Edits to a minibinder against a Planctomycetota thioredoxin domain-containing protein

The target was a thioredoxin domain-containing protein from Planctomycetota, possibly a single domain of it.

Target sequence: MIRFSDFLIKNRYLRFLILTPIAAFCLSSVFQPCLRRSAAGREYLLFANTIETVDVGFLENEITNSKSEVLIVDFWATFCSPCAEQAPVFSNIYKKYRSKGLSIIGVSFDFDKEKLQKFISKTEIKYPVYLGNEDVGFHYDIRSIPTTFIYDRDRKLVQNHVGLVGEDELSQIIEELLKDK

Starting binder sequence: MSELAKKKIPVGFELKGGRLILVYENAETGRREELTLPLSLSEEEILRRVKERLSEDQFEFFAMVFRRAYRREKQ

Computed backbone of the complex, before any changes:
Amino acid sequence: MIRFSDFLIKNRYLRFLILTPIAAFCLSSVFQPCLRRSAAGREYLLFANTIETVDVGFLENEITNSKSEVLIVDFWATFCSPCAEQAPVFSNIYKKYRSKGLSIIGVSFDFDKEKLQKFISKTEIKYPVYLGNEDVGFHYDIRSIPTTFIYDRDRKLVQNHVGLVGEDELSQIIEELLKDK
Amino acid sequence: MSELAKKKIPVGFELKGGRLILVYENAETGRREELTLPLSLSEEEILRRVKERLSEDQFEFFAMVFRRAYRREKQ
Repeated sequence: MIRFSDFLIKNRYLRFLILTPIAAFCLSSVFQPCLRRSAAGREYLLFANTIETVDVGFLENEITNSKSEVLIVDFWATFCSPCAEQAPVFSNIYKKYRSKGLSIIGVSFDFDKEKLQKFISKTEIKYPVYLGNEDVGFHYDIRSIPTTFIYDRDRKLVQNHVGLVGEDELSQIIEELLKDK
Repeated sequence: MSELAKKKIPVGFELKGGRLILVYENAETGRREELTLPLSLSEEEILRRVKERLSEDQFEFFAMVFRRAYRREKQ
């Protein structure tokens, strides 16, 4: 089971050779979702767990083209124990508000992609996570982690939180922004 | 203590008033500590002194985000 998921989903060269049986299995399976959607509406396969390393242009595009009423960008890493503490808070917030117009993007500064993928799987993060590089860190002036950006529906940055942010505080900010025009 | 030192973060810094202000969680004690270094030091000397204080992962993050911020500050 694991071998099919790991082997197929992000290997472009093998996709045509064995994708049909795996695609049929994924579409009929009750084990877990096969497709996810990025904040800008791009679809991707969760089972591959292949995390894209992204540049500034990619992230600016995801932010600018997001259709959400509220967008959170979470700058973090697995070696950051407060970030690990924050992850279930974002997962709960995402579950509660995604149908009401919340999107979340995770931007990780991890150096070990496999460790990051295991963390995402273990914590069942359902929103997209990307690897940032030093250009990303410099562009957004990230000097500490965790750091949380919150954008309103006009993509204005309305919150820049350094450090942990509690679930109640996040809920209050999100609900205020969902009401606000 | 700086405003940054009051926050729950494993590592973070400010470049302010000709100084680096580094806040970190000491891996051996678990305590939050602060290190202040003059920006008159070279990038390499700052990295060397900071490396002595941080875990490997903390330092890799710091080095990744510090170099360009330092160079911008020195322009």

All structures here were predicted, and every statement about binding was computed from their interfaces rather than measured.

Trial 1. Changing phenylalanine 61 to histidine, in the binder's second helix, made the modelled interaction far weaker. Phe61 had rested against the target's Phe79, Phe109, Arg143, Ser144 and Ile145, whereas the variant could not be placed with confidence. This largely nonpolar site probably suited a phenyl ring better than a smaller, polar imidazole. The starting design remained the current lead.

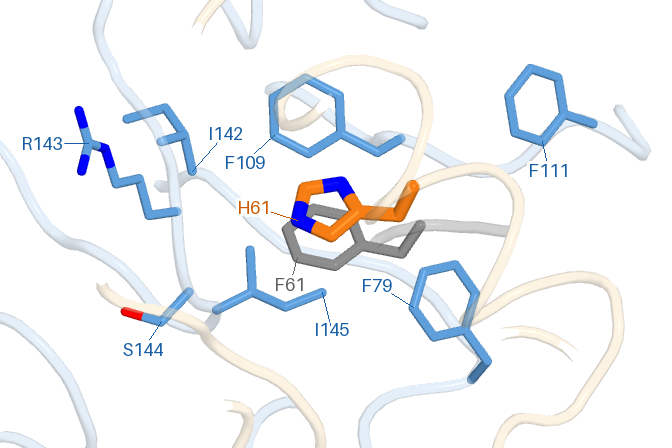
Phenylalanine 61 to histidine near the target's Phe79, Phe109 and Ile145, with the old side chain gray, the new one orange and target residues blue. Here and below, any dashes link polar atoms that lie close in one sampled model; the description keeps to bonds found in a majority of the models.

Trial 2. Changing glutamate 25 to lysine, in the binder's second strand, left predicted binding about the same. Glu25 had only grazed the target's Ser81, and Lys25 made no consistent contact, so charge seemed to matter little at this peripheral position. The edit was not kept.

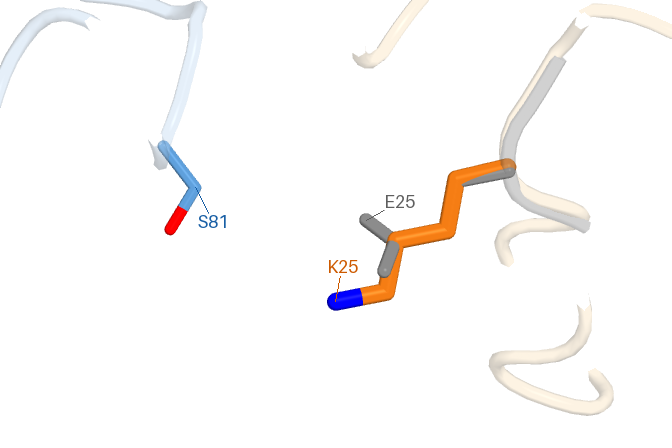
Glutamate 25 to lysine, shown with the target's Ser81.

Trial 3. With phenylalanine 61 changed to asparagine, the binder was far less likely to bind, by the model. As with histidine, no reliable placement emerged. A short, polar amide presumably could not fill the space among the target's Phe79, Phe109 and Ile145, which again pointed to a need for hydrophobic bulk. Phe61 was retained.

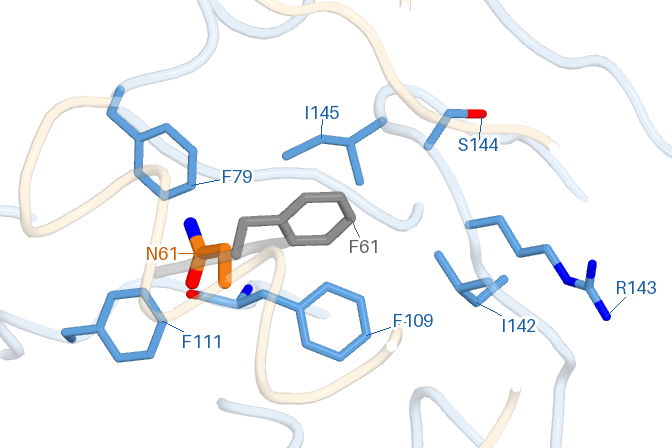
Phenylalanine 61 to asparagine, laid onto the earlier design's pose, with the target's Phe79, Phe109 and Ile145.

Trial 4. Changing lysine 7 to aspartate in a binder loop, together with phenylalanine 13 to tyrosine in the first strand, was expected to enhance affinity. Lys7 had packed against the target's Val162, while Asp7 only brushed Val162, Gly163 and Leu164. Tyr13 kept the packing and backbone hydrogen bond that Phe13 had made with the target's Arg143, and the binder's Met64 gained contact with the target's Asn133. These modest changes did not clearly explain the gain, and neither edit could be credited alone. Both entered the current lead.

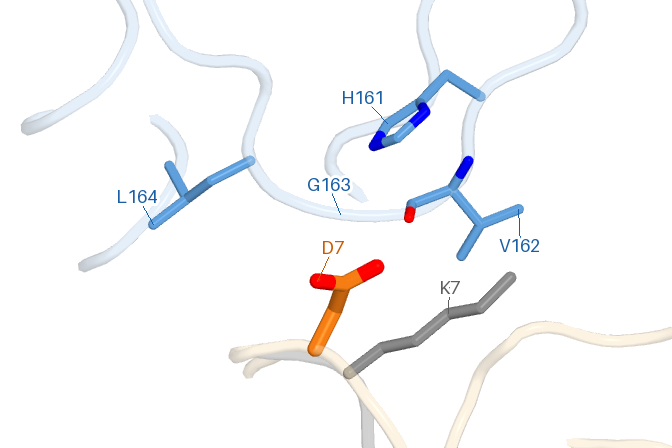
Lysine 7 to aspartate, shown with the target's Val162, Gly163 and Leu164.

Trial 5. The modelled interaction weakened when aspartate 57, in the binder's second helix, was changed to methionine. Both side chains packed on the target's Phe79, but uncharged Met57 could not keep the aspartate's salt bridge to the target's Lys115. The binder's Phe61 also lost contact with the target's Arg143. The missing charge pair was a plausible cause, and Asp57 stayed.

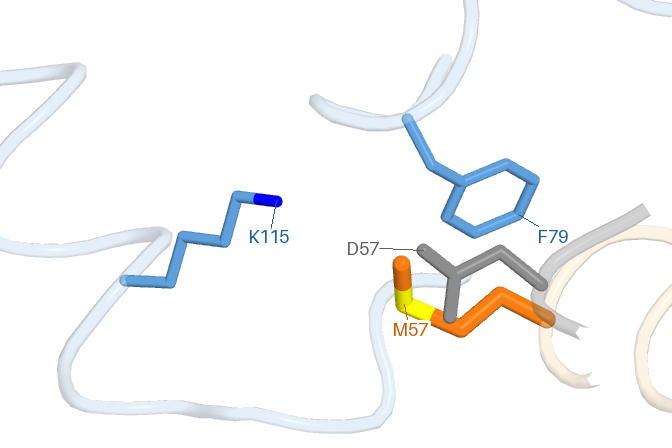
Aspartate 57 to methionine beside the target's Phe79 and Lys115.

Trial 6. Changing methionine 64 to arginine, further along that helix, was expected to reduce affinity sharply. Met64 had lain against the target's Phe109, Phe111, Asn133 and Glu134. Arg64 still touched both rings and formed hydrogen bonds to the target backbone at Phe109, Asp110 and Gly132, but no longer packed on Asn133 or Glu134. The new bonds apparently did not repay the cost of putting a charge into an aromatic patch, and the edit was dropped.

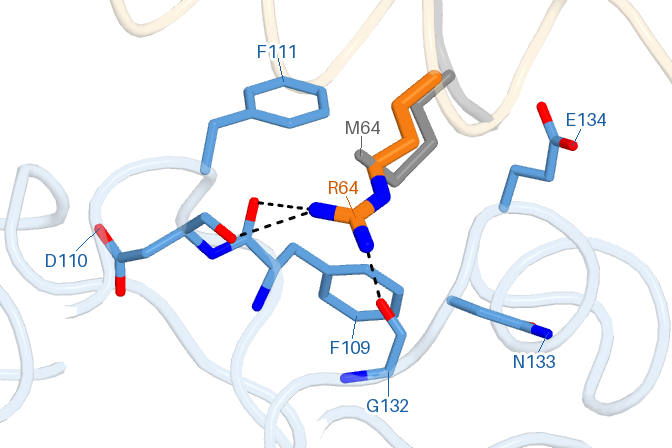
Methionine 64 to arginine among the target's Phe109, Asp110, Phe111, Gly132, Asn133 and Glu134.

Trial 7. With glutamate 60 changed to lysine, also in the second helix, the binder was predicted to bind more tightly. Either side chain packed on the target's Phe111. Elsewhere, the binder's Pro10 traded the target's Cys80 and Pro82 for Ser144, Val162 and Gly163, and Phe61 lost its contact with the target's Arg143. A positive charge may sit more favorably than a carboxylate beside an aromatic ring, although the contacts did not establish this. Lys60 was carried into the current lead.

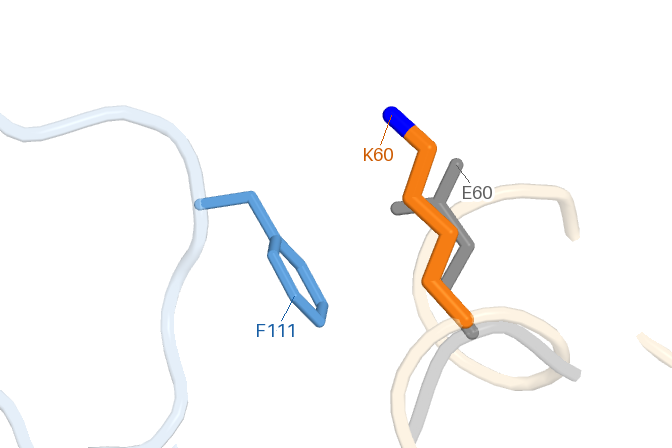
Glutamate 60 to lysine next to the target's Phe111.

Trial 8. Changing lysine 8 to tryptophan, in the loop before the binder's first strand, made binding much less likely, by the model. Lys8 had packed on the target's Leu164, but Trp8 found no stable partner and the binder shifted. Its Val11 gained a backbone hydrogen bond to the target's Ser144 and its Val65 met Gly137, while its Pro10 left the target's Ser144, Val162 and Gly163. The bulky indole perhaps could not fit where the flexible lysine had lain. The edit was discarded.

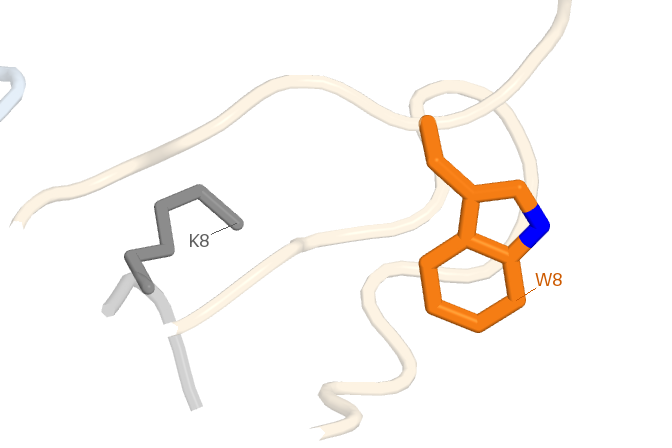
Lysine 8 to tryptophan, with the old binder laid onto the new pose and no target residue near enough to draw.

Trial 9. Changing arginine 68 to alanine, in the binder's second helix, greatly weakened the modelled interaction. Arg68 had packed on the target's Glu134 and Phe138 and formed a salt bridge with Asp135, of which Ala68 kept only the Phe138 contact. The binder's Asp57 also lost touch with the target's Phe111. This acidic stretch of target helix appeared to need a long, positive partner, and Arg68 was retained.

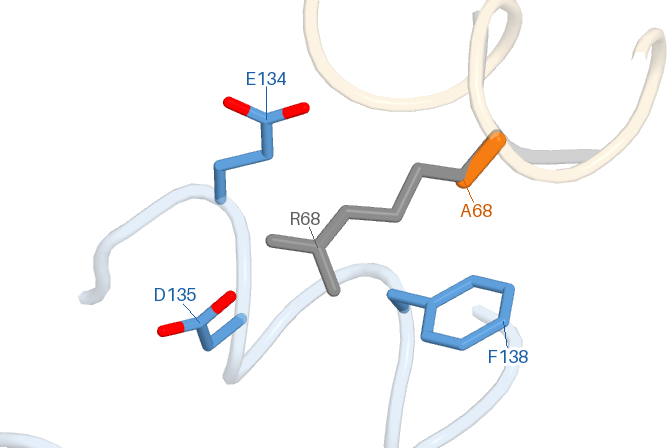
Arginine 68 to alanine, shown with the target's Glu134, Asp135 and Phe138.

Trial 10. Changing the neighboring alanine 69 to arginine made no appreciable difference to expected affinity. Ala69 had scarcely reached the target's Phe138. Arg69 hydrogen-bonded to that residue's backbone, packed on Phe138, Asp141 and Arg143, and formed a salt bridge with Asp141. However, it brought like charge close to the target's Arg143, and the binder's Arg68 lost contact with the target's Glu134. Gains and costs may have cancelled, and the edit was not adopted.

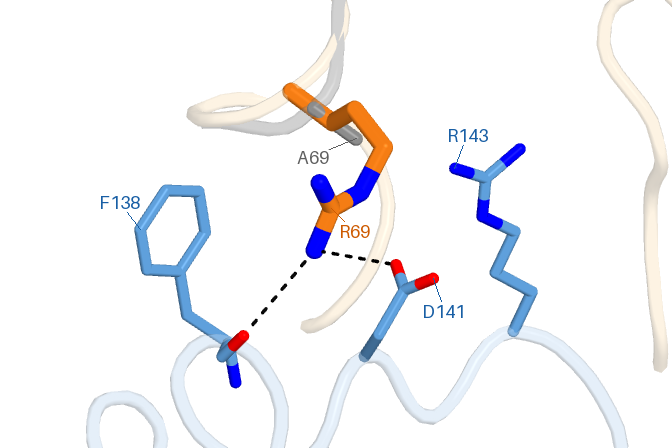
Alanine 69 to arginine near the target's Phe138, Asp141 and Arg143.

Trial 11. With proline 10 changed to asparagine, in its first strand, the binder was predicted to bind far more tightly. Pro10 had packed on the target's Ser144, Val162 and Gly163, whereas Asn10 lay against Cys80 and Pro82 and made a backbone hydrogen bond with Ile145. The binder's Lys8, Ile9 and Val11 gained packing on the target's Pro82, Val162 and Ile145, respectively. In exchange, Val11 left the target's Pro82, Tyr13 lost a backbone hydrogen bond to Ser144, and Asp57 left Phe111. Proline has no backbone NH and restricts the chain, so replacing it probably let the strand pair better with the target. This variant became the current lead.

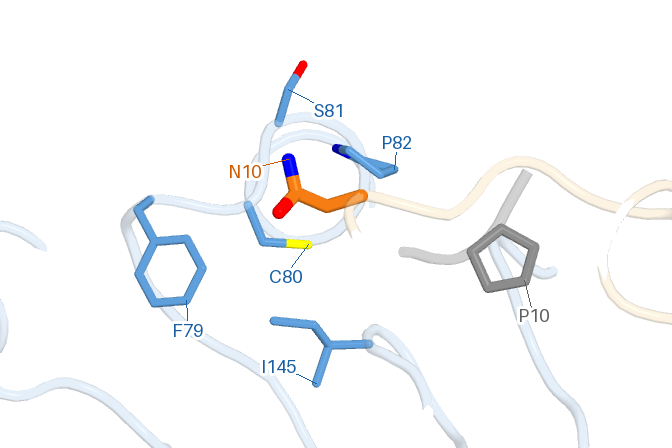
Proline 10 to asparagine, with the old binder laid onto the new pose, near the target's Cys80, Pro82 and Ile145.

Trial 12. Changing tyrosine 13 to arginine, in the same strand, was expected to reduce affinity greatly. Tyr13 had packed on the target's Arg143 and paired with its backbone. Arg13 still hydrogen-bonded to Arg143 and reached Phe138, Asp141 (by a salt bridge) and the Ile142 backbone, but it set two positive charges close together. The binder shifted, and although its Lys8 and Ile9 found new partners, Lys8 lost its packing on the target's Pro82, salt bridge with Glu85 and backbone bond with Leu164. Repulsion from Arg143 may have displaced the strand. Tyr13 stayed.

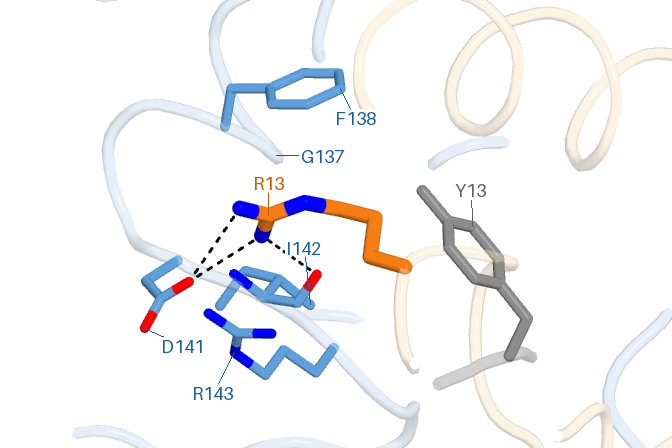
Tyrosine 13 to arginine, with the old binder laid onto the new pose, near the target's Phe138, Asp141, Ile142 and Arg143.

Trial 13. Changing arginine 32 to glutamine in the binder's third strand, along with alanine 69 to arginine, left the modelled interaction essentially unchanged. Neither residue at position 32 engaged the target consistently. Arg69 again bound the target's Phe138 and Asp141 while approaching the like-charged Arg143. The binder's Met64 lost the target's Phe111 and Asn133, and its Arg68 lost Glu134, which possibly offset the additions. Neither edit was kept.

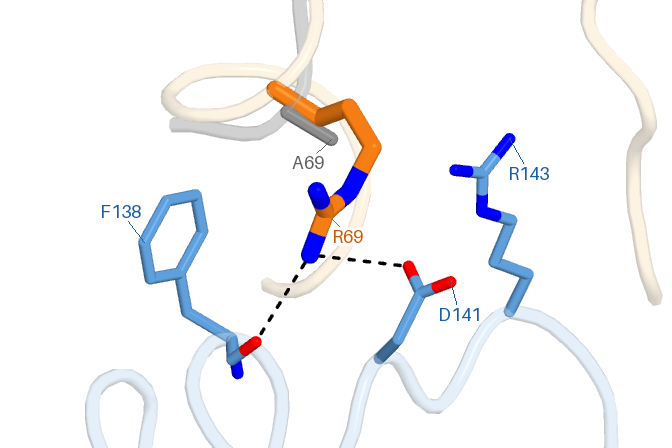
Alanine 69 to arginine, shown with the target's Phe138, Asp141 and Arg143.

Trial 14. With isoleucine 9 changed to tyrosine in the loop and aspartate 57 to tryptophan in the second helix, the binder was predicted to bind much more weakly. Ile9 had packed on the target's Val162, whereas Tyr9 merely skimmed it and nearby residues, including Pro82, Ile145 and Pro146. Trp57 kept the contact with the target's Phe79 and added Phe111. Looser loop packing or removal of the aspartate's charge could have contributed, but the effects could not be separated. Both edits were dropped.

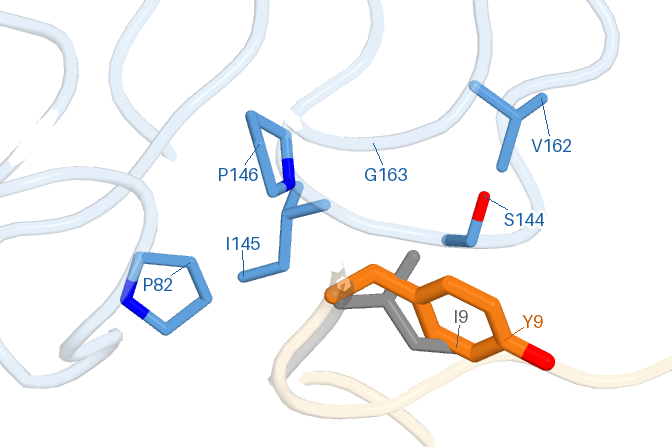
Isoleucine 9 to tyrosine among the target's Pro82, Ser144, Ile145, Pro146, Val162 and Gly163.

Trial 15. Changing alanine 69 to arginine and tyrosine 70 to phenylalanine, both in the second helix, left the binder about as likely to bind, by the model. Neither ring at position 70 made lasting target contact. Arg69 formed its salt bridge with the target's Asp141, again near Arg143, while the binder's Arg72 lost that same bridge and its own closeness to Arg143. The binder's Asp7 gained the target's Val162, and Arg68 again lost Glu134. One arginine seemed largely to replace another, and the current lead was retained.

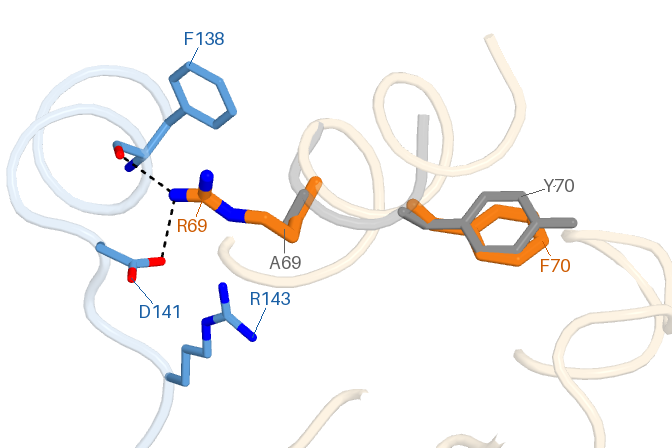
Alanine 69 to arginine and tyrosine 70 to phenylalanine, with the target's Phe138, Asp141 and Arg143.

Trial 16. Changing arginine 32 to glutamine alone had no clear effect on expected affinity. Neither side chain maintained contact with the target, consistent with a position outside the interface. The edit was not carried forward.

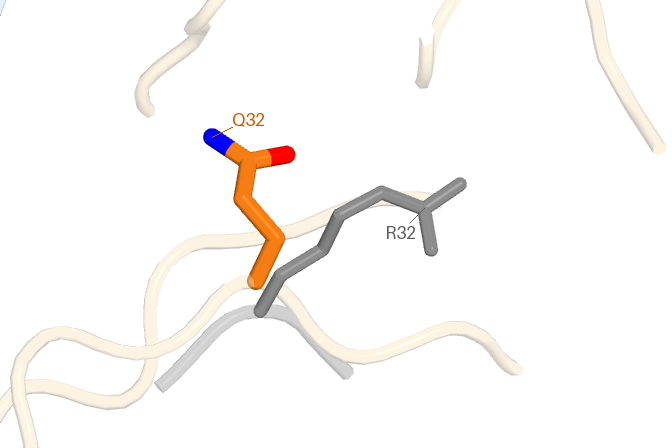
Arginine 32 to glutamine, with no target residue close enough to be drawn.

The best design was that of trial 11, carrying lysine 7 to aspartate, proline 10 to asparagine, phenylalanine 13 to tyrosine and glutamate 60 to lysine. Its interface was modelled with confidence, and it was predicted to bind far more tightly than the starting design.

Final binder sequence: MSELAKDKINVGYELKGGRLILVYENAETGRREELTLPLSLSEEEILRRVKERLSEDQFKFFAMVFRRAYRREKQ

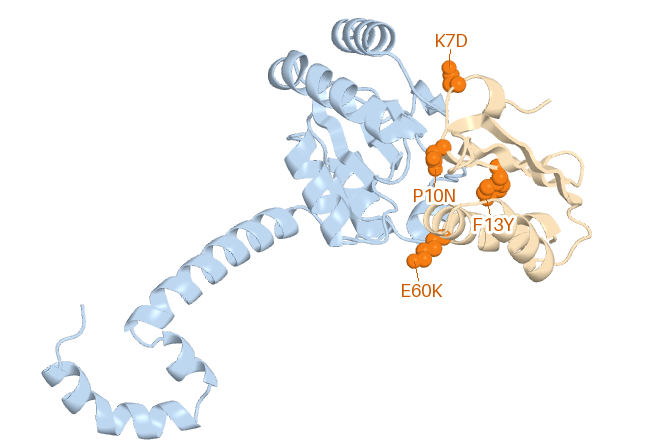
The whole final complex, with the target pale blue, the binder pale orange and side chains that differ from the start as orange spheres.

The predictions favored a binder that held this target with both a helix and a strand. On the helix, they favored hydrophobic Phe61 and Met64 against the target's Phe79, Phe109, Phe111 and Ile145, and a long, positive Arg68 opposite its Asp135. Lysine was preferred to glutamate at binder position 60, and aspartate to methionine at 57. The binder's Arg72 paired with the target's Asp141, and adding an arginine at 69 brought no predicted benefit.

On the strand, the predictions favored backbone pairing with the target's Arg143 and Ile145, with asparagine in place of proline at binder position 10 and an aromatic ring at 13. In the preceding loop, the binder's Lys8 met the target's Glu85 and Leu164, and its Ile9 covered Val162. The changes to avoid, by the model, were small polar residues at binder position 61, arginine at 13 or 64, alanine at 68, tryptophan at 8, and the combination of Tyr9 with Trp57.